A methionine at the very start of the chain marks one edge of the binding site on the target, a KTSC domain-containing protein from Thiotrichales. The binder is an antibody Fv. All structures and effects on binding described here come from prediction, not laboratory measurement.

Target sequence: MQYYQNLSGKSGVSTYAVSDDAILVEFRSGATYLYTEAQVGKANFSAMQALAKQGKGLSSFIARQVRKTFMKKFV

Starting design: VH: QVQLVQSGAEVKKPGASVKVSCKASGYNFTNSFINWVRQATGQGLEWMGGMNVGNDNKGYAQKFQGRVTMTTNTAISTAYMELSSLRSEDTAVYYCVRLNFLVNGIRLSRVFEPWGQGTLVTVSS VL: QSVLTQPPSASGTPGQRVTISCSGSSSNIKRSGVSWYQQLPGTAPKLLIYSDNKRPSGVPDRFSGSKSGTSASLAIGGLQSEDEADYYCAAGLRGNIFGLVFGGGTRLTVL

Structure prediction before any mutation:
Amino acid sequence: MQYYQNLSGKSGVSTYAVSDDAILVEFRSGATYLYTEAQVGKANFSAMQALAKQGKGLSSFIARQVRKTFMKKFV
Amino acid sequence: QVQLVQSGAEVKKPGASVKVSCKASGYNFTNSFINWVRQATGQGLEWMGGMNVGNDNKGYAQKFQGRVTMTTNTAISTAYMELSSLRSEDTAVYYCVRLNFLVNGIRLSRVFEPWGQGTLVTVSS
Amino acid sequence: QSVLTQPPSASGTPGQRVTISCSGSSSNIKRSGVSWYQQLPGTAPKLLIYSDNKRPSGVPDRFSGSKSGTSASLAIGGLQSEDEADYYCAAGLRGNIFGLVFGGGTRLTVL
């Protein structure tokens, strides 16, 4: 997992890992979610990859655009 | 120990169906992904299909679409693969295998681990 | 005909270094992590390498992987008689999150 930079200082995202068709996001709560391009769509998936790399806006994007559209939740 | 233990060898006639079972232990089966791969004698590995056990979402290889059905019984941590309209070219060892997502730094990769021991299905007249 | 191309056989003597190639395309090897599987005679495959070059716990460091462009390679240094097996490369299946595409396999003989 790569540490999310959290440039806002207020994000609940802790770490992430990516492939060409999936992204794994760990939150500070310890909950980890697997999102896939097939489930969130190409546009949303590309935005998630970019926001994860930038270190800002990923948590709010997930909450507004892809909430509950994960393939798998880990606790 | 994370394990997948499969049902025993089967001998079938052309046109019959076969159902292979795969019992999981040592991990959270319901929160997992299961796949089936076959290998004809002296040949390579051929992915047949897979599923998300937790939400019953499935994807079959095009070659097997319409002949293969993958199901689970989560109460007993068991996956099943049923192949219908058997032909002699379906003679193979059939493996169940867990799809796992492993992390290396930023990289997320999919792998098959662990594998069941395999089930030989022989189709002969 | 497999999507990923491997030589059908390879050989070496104990102590040598052997490499096994895996050739693919931009739709598989270039875009997806490569994994390698060892299949000893009469047994199920076992994960040997993942994410191009990482070893899972319990795999000796004489096994190494690499990737360049659309090609991947498995190297086995300090070859031992127990390395005699079939070796398969694999990459993510495009358009289906569950699947892998496999190479045709390479039978390694230790002379």

Heavy- and light-chain residues carry the prefixes H: and L:, and target residues have none; numbering is sequential along each chain. Initially, CDR-H3 pairs with the backbone of M1 and V18, CDR-H1 and CDR-H2 meet the strand spanning M71 to K73, and the light chain reaches D20, T36 and M71. Each candidate is compared with the parent, the best design so far.

The first candidate combines H:S32→W, H:F33→W and L:I97→G. H:S32 grazes K72, H:F33 rests against L34, M71 and K72, and L:I97 against T36 and M71. The variant is predicted to bind much less strongly, and no reliable pose emerges. Crowding by the tryptophans or loss of the isoleucine's packing could be responsible.

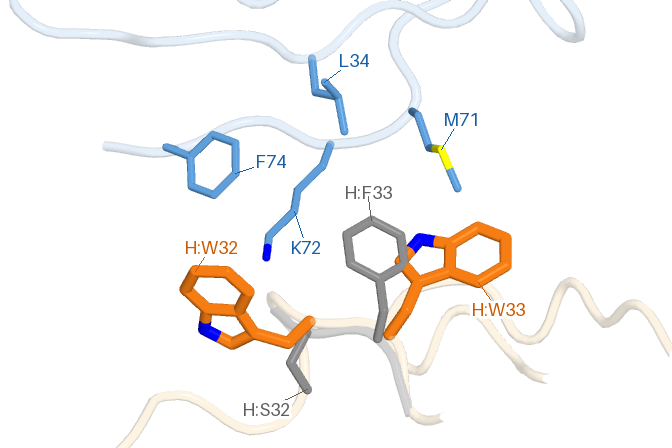
H:F33→W and H:S32→W, overlaid on the parent's pose near L34, M71, K72 and F74, with old side chains gray, new ones orange and target residues blue. Throughout, dashed lines are the polar contacts of just the one model drawn; the text goes by what most predictions agree on, which may be fewer bonds.

H:G105→A alters a CDR-H3 glycine whose backbone hydrogen-bonds to that of M1. Set against the parent, this variant is a far weaker predicted binder and cannot be placed with confidence. The loop may rely on backbone angles that glycine adopts most easily.

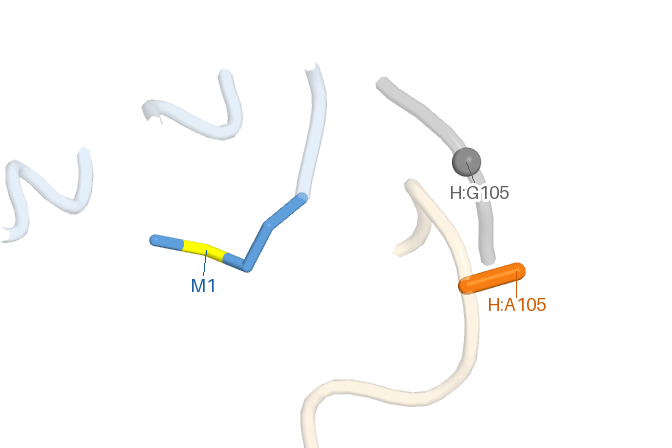
H:G105→A beside M1.

H:N52→D replaces a CDR-H2 asparagine that hydrogen-bonds to the M71 backbone. Introduced into the parent, the mutation greatly tightens predicted binding and is carried forward. The aspartate lies against K72 and forms a salt bridge, so charge pairing is the likely cause. H:N31 shifts from K72 and K73 to F74 and V75, while the H:T30 backbone gains a hydrogen bond to K72.

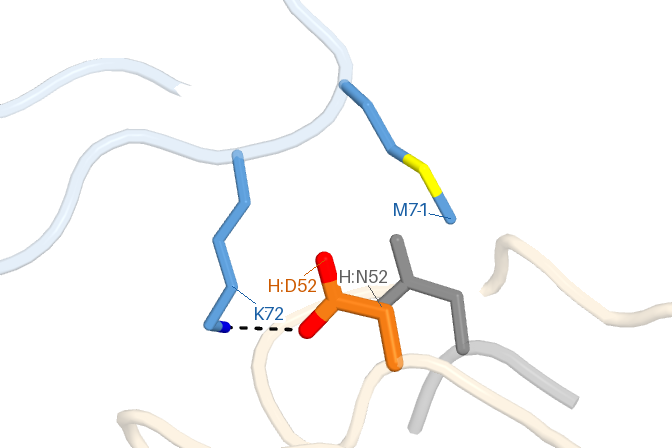
H:N52→D with M71 and K72.

The next candidate carries H:N31→W, H:F33→Y and L:R31→S. H:N31 contacts F74 and the V75 backbone, H:F33 sits against M71, K72 and F74, and L:R31 forms a salt bridge with D20. The combination appears highly unfavorable to modelled binding and yields no dependable pose. Added bulk in CDR-H1 and the missing charge are both plausible causes.

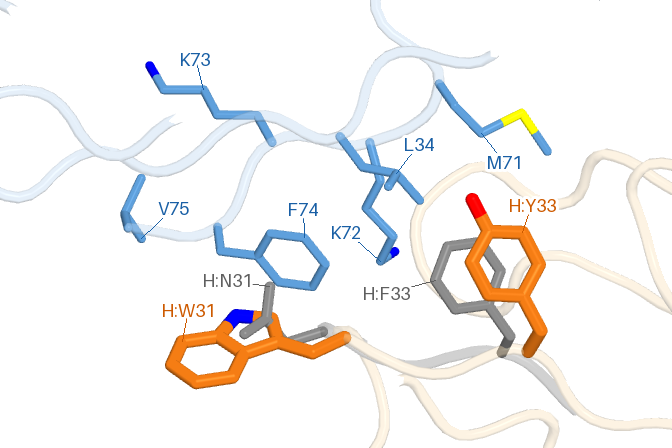
H:F33→Y and H:N31→W near L34 and M71 through V75.

H:D52→N reverts the partner of K72, while H:N104→R and L:K30→G change residues without stable target contacts. Predicted affinity falls sharply relative to the parent, and the pose is uncertain. Removing the salt bridge probably contributes, but the starting design has a defined pose with asparagine here, so the other mutations may matter too.

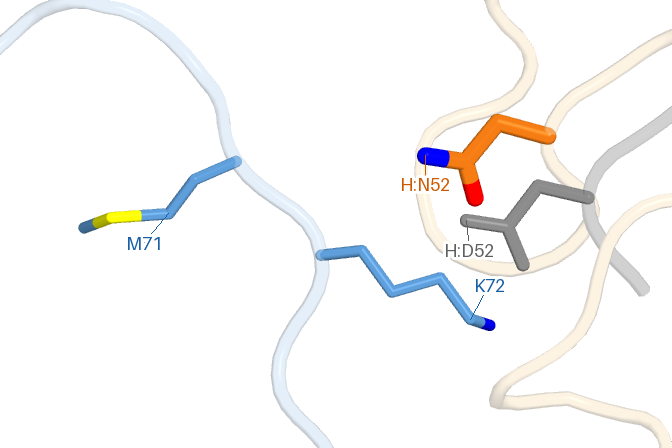
H:D52→N with M71 and K72.

Another candidate joins H:T30→E, H:N57→H and H:V103→F. The H:T30 backbone bonds to K72, H:N57 brushes Q39 and M71, and H:V103 nestles against M1 and A17. This variant is expected to bind far less strongly, with no credible pose. Phenylalanine may be too large for the valine's place, although its effect is not isolated.

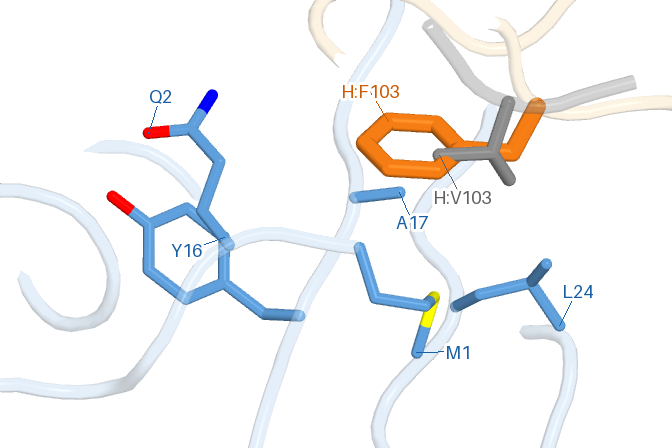
H:V103→F among M1, Q2, Y16, A17 and L24.

H:G54→A, H:R110→L and L:R31→Q change a glycine at the fringe of K72 and the arginines that pair with D21 and D20, respectively. Against the parent, the variant is a much weaker binder in the model. The alanine remains peripheral, the leucine makes no lasting contact, and the glutamine only leans on D20. Losing both salt bridges to this acidic loop is the likeliest explanation.

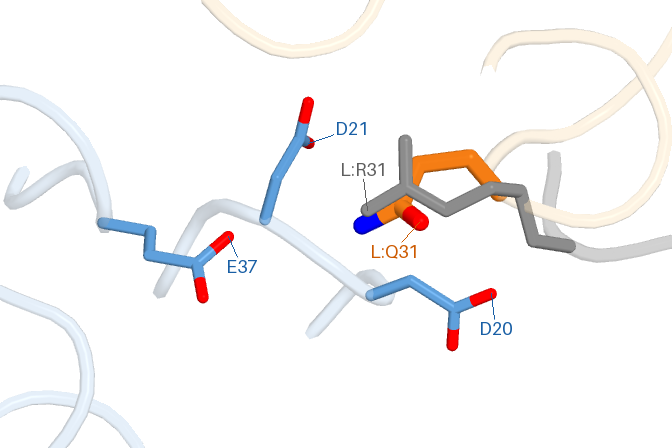
L:R31→Q near D20, D21 and E37.

H:V103→T puts a hydroxyl in place of a methyl on the residue lying against M1 and A17. The mutation greatly loosens predicted binding. Threonine hardly reaches either residue, H:I106 loses its packing with Q2 and Y16, and H:N31 releases V75. With this parent's loop, the polar group seems to cost packing without finding a partner.

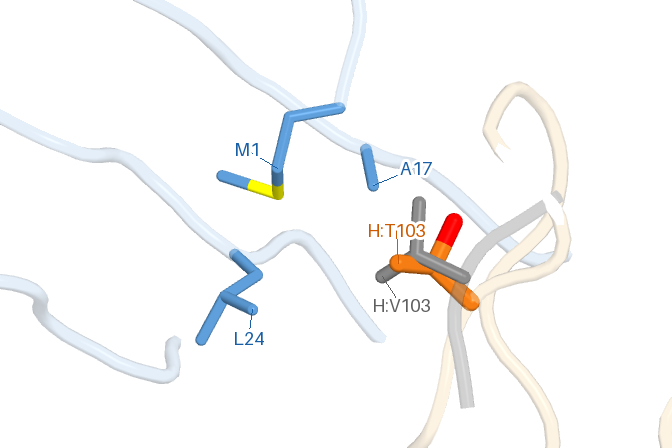
H:V103→T with M1, A17 and L24.

H:V103→T then appears with H:I106→G and L:K30→G. H:I106 rests on Q2, Y16 and V18 and pairs with the V18 backbone, whereas L:K30 has no stable contact. Together the mutations appear favorable to predicted binding, and all three are carried forward. H:T103 now lies against M1 and A17 and hydrogen-bonds to the M1 backbone; H:G106 keeps the V18 pairing. Removing the isoleucine may let the loop settle so that the hydroxyl finds a partner, though a contribution from L:K30→G cannot be excluded.

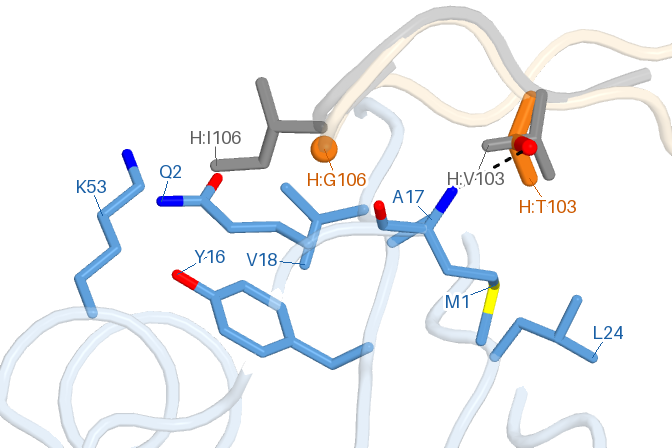
H:I106→G and H:V103→T near M1, Q2, Y16, A17 and V18.

H:R107→N changes a residue that only skims A17 and V18. Computed affinity roughly matches that of the parent, which is retained. The asparagine is equally marginal, suggesting that this side chain contributes little.

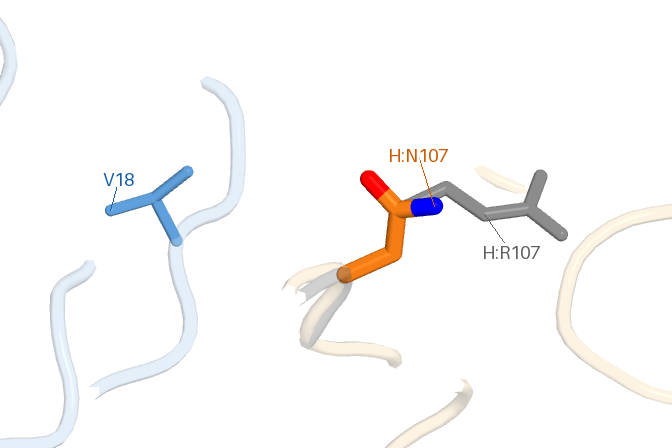
H:R107→N beside V18.

The following candidate combines H:G54→N, H:F101→L and L:G92→N. H:G54 grazes K72, H:F101 rests on L34, and L:G92 has no persistent contact. The variant is predicted to bind more strongly and becomes the parent. H:L101 reaches both L34 and F74, L:N92 hydrogen-bonds to D20, and H:N54 stays peripheral. H:F33 also gains packing with L34, and H:N57 with M71. A closer hydrophobic fit and the added hydrogen bond may both help.

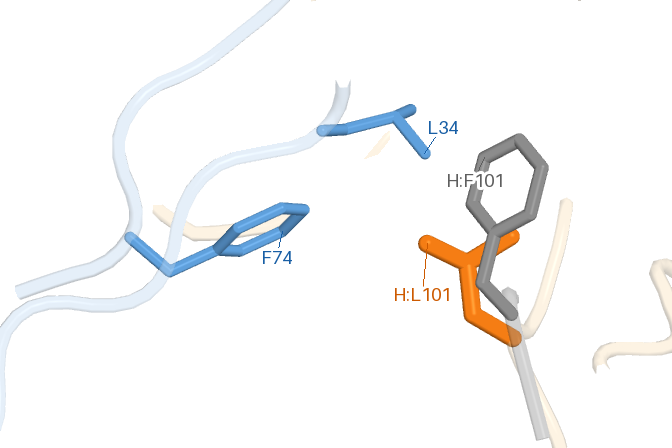
H:F101→L with L34 and F74.

H:N31→T, H:L101→D and L:F98→W replace residues that contact F74 and V75, L34 and F74, and M71, respectively. Compared with the parent, this is a far weaker predicted binder. H:D101 forms a salt bridge with K73 but leaves F74, the H:T31 backbone bonds to K73, and L:W98 leaves M71 and merely brushes A38. H:F33 loses L34 and K72. The new polar contacts apparently cannot offset the disrupted hydrophobic packing.

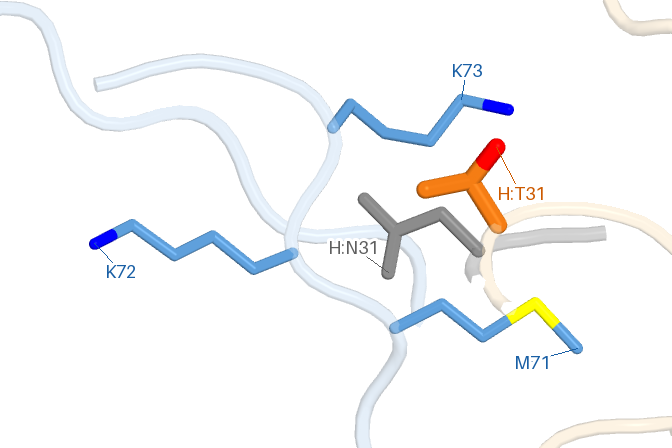
H:N31→T near M71, K72 and K73, with the parent overlaid on the new pose.

H:S32→P, H:G105→L and L:R31→L are tested together. H:S32 lightly touches K72, H:G105 pairs with the backbone of M1 and Q2, and L:R31 now forms salt bridges with both D20 and E37. The mutations loosen modelled binding. Proline settles against K72, and H:L105 keeps the backbone bonds, so glycine is not essential for them. L:L31 retains only packing with D20, while H:T30 and H:N31 lose their contacts; either loss could explain the decline.

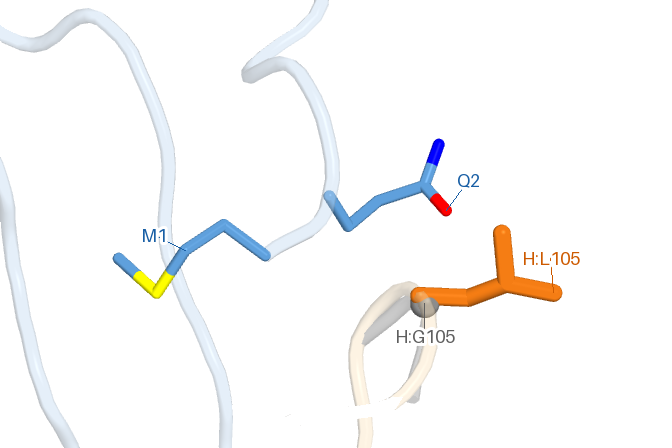
H:G105→L with M1 and Q2.

The next set is H:G106→S, L:R31→N and L:S32→R. H:G106 pairs with the V18 backbone, L:R31 engages D20 and E37, and L:S32 just reaches D20. The combination seems inconsequential for predicted binding, and the parent stays. Serine keeps the pairing and adds packing with Q2 and Y16. L:N31 largely withdraws and L:N92 loses its hydrogen bond, but L:R32 takes over the D20 salt bridge. A neighboring position can apparently supply the charge.

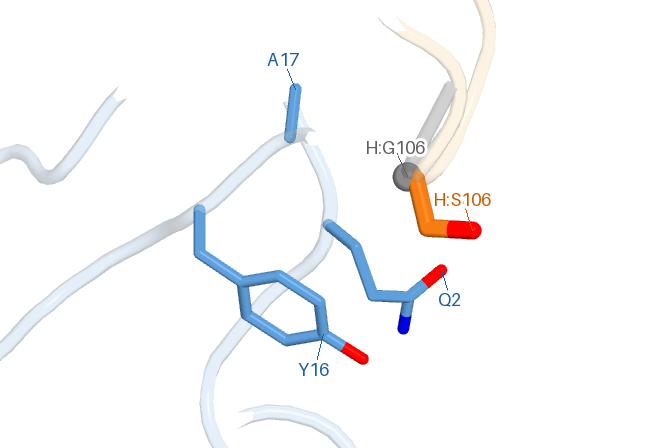
H:G106→S near Q2, Y16 and A17.

H:N57→Y, H:G106→K and L:I97→V alter residues that contact M71, the V18 backbone, and T36 and M71, respectively. Predicted affinity decreases relative to the parent. All three replacements keep those contacts, and the lysine adds Y16. Elsewhere, H:F33 loses F74, and L:R31 loses E37 and its bond to the D20 backbone. The cost may be indirect, and the contacts do not single out a mutation.

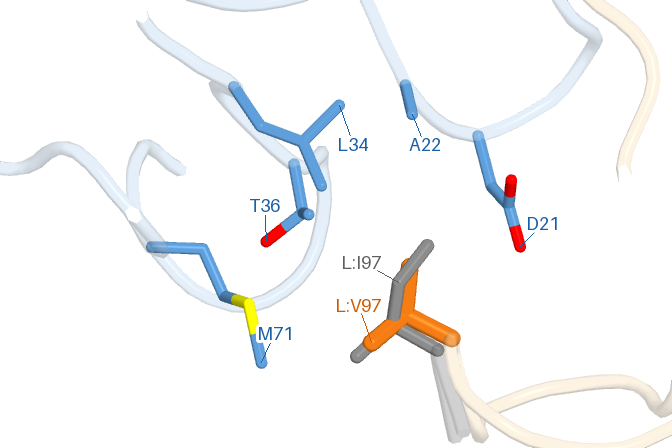
L:I97→V near D21, A22, L34, T36 and M71.

Another candidate carries H:D52→E, H:L101→I and H:T103→Y. H:D52 pairs with K72, H:L101 lies against L34 and F74, and H:T103 touches A17 and hydrogen-bonds to M1. The variant is expected to bind far less strongly. Glutamate preserves the salt bridge, but isoleucine scarcely reaches L34 and loses F74. Tyrosine rests on M1 and L24, giving up A17 and the hydrogen bond. Poor shape fit at H:101 or H:103 is a plausible cause.

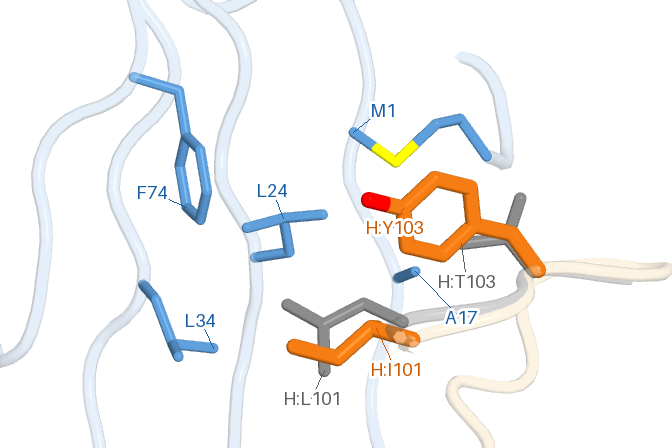
H:T103→Y and H:L101→I among M1, A17, L24, L34 and F74.

H:N57→Q lengthens an amide side chain that lies against M71. The variant is a roughly equivalent binder in the prediction and is not adopted. Glutamine keeps the packing and adds hydrogen bonds to Q39 and the M71 backbone. These may merely replace bonds to water, giving little net gain.

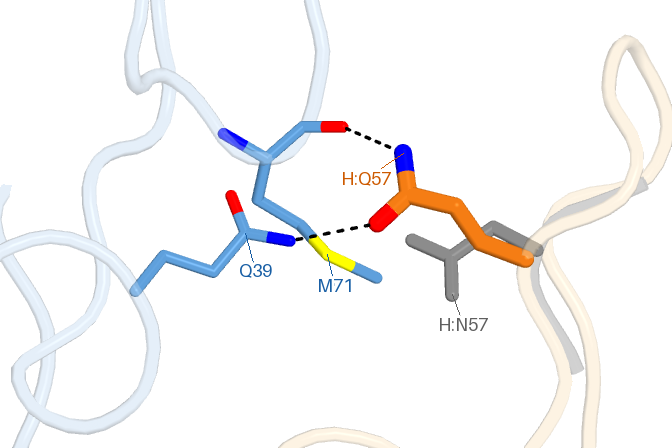
H:N57→Q with Q39 and M71.

H:G105→K, H:L108→Y and L:S32→T form the next candidate. H:G105 pairs with M1 and Q2, H:L108 pairs with V18 and sits among A17, A22 and L24, and L:S32 grazes D20. The mutations greatly loosen predicted binding. Tyrosine keeps the leucine's contacts and adds a hydrogen bond to S19, and threonine rests on D20. However, H:K105 loses the backbone bonds, H:T103 leaves A17, and L:R31 loses its D20 salt bridge. These losses probably outweigh the additions.

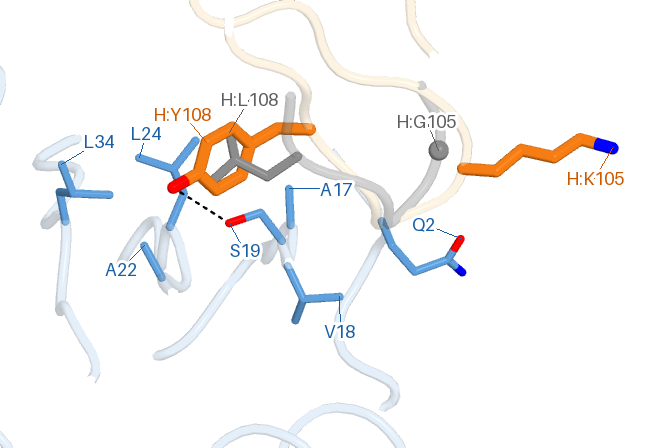
H:L108→Y and H:G105→K near Q2, A17, V18, S19, A22 and L24.

The best design overall carries H:N52→D, H:G54→N, H:F101→L, H:V103→T, H:I106→G, L:K30→G and L:G92→N. It is predicted to bind far better than the starting design, with a confidently modelled interface.

Final design: VH: QVQLVQSGAEVKKPGASVKVSCKASGYNFTNSFINWVRQATGQGLEWMGGMDVNNDNKGYAQKFQGRVTMTTNTAISTAYMELSSLRSEDTAVYYCVRLNLLTNGGRLSRVFEPWGQGTLVTVSS VL: QSVLTQPPSASGTPGQRVTISCSGSSSNIGRSGVSWYQQLPGTAPKLLIYSDNKRPSGVPDRFSGSKSGTSASLAIGGLQSEDEADYYCAANLRGNIFGLVFGGGTRLTVL

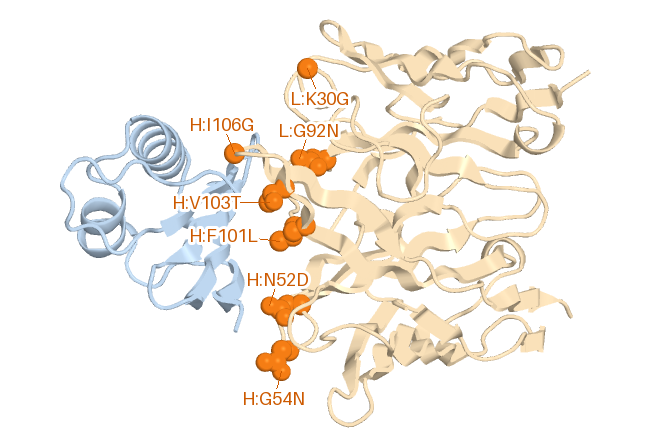
The final complex, with the target pale blue, the binder pale orange and side chains that differ from the start as orange spheres.

For this target, the predictions favor complementary charges: aspartate at H:52 facing K72, the clearest single gain, and arginines at H:110 and at L:31 or L:32 facing D21 and D20. They favor CDR-H3 backbone pairing with M1, Q2 and V18, with glycine at H:105, a small residue at H:106 and leucine at H:108. Threonine at H:103 is favored only alongside the glycines at H:106 and L:30. The surface formed by L34, T36, M71 and F74 is best matched by H:F33, H:L101, L:I97 and L:F98, while H:57 and H:107 tolerate the amide side chains tested singly. Mostly on the evidence of combined mutations, the predictions argue against larger aromatics at H:33 or H:103, a charged or β-branched residue at H:101, and leaving D20 without a positive partner.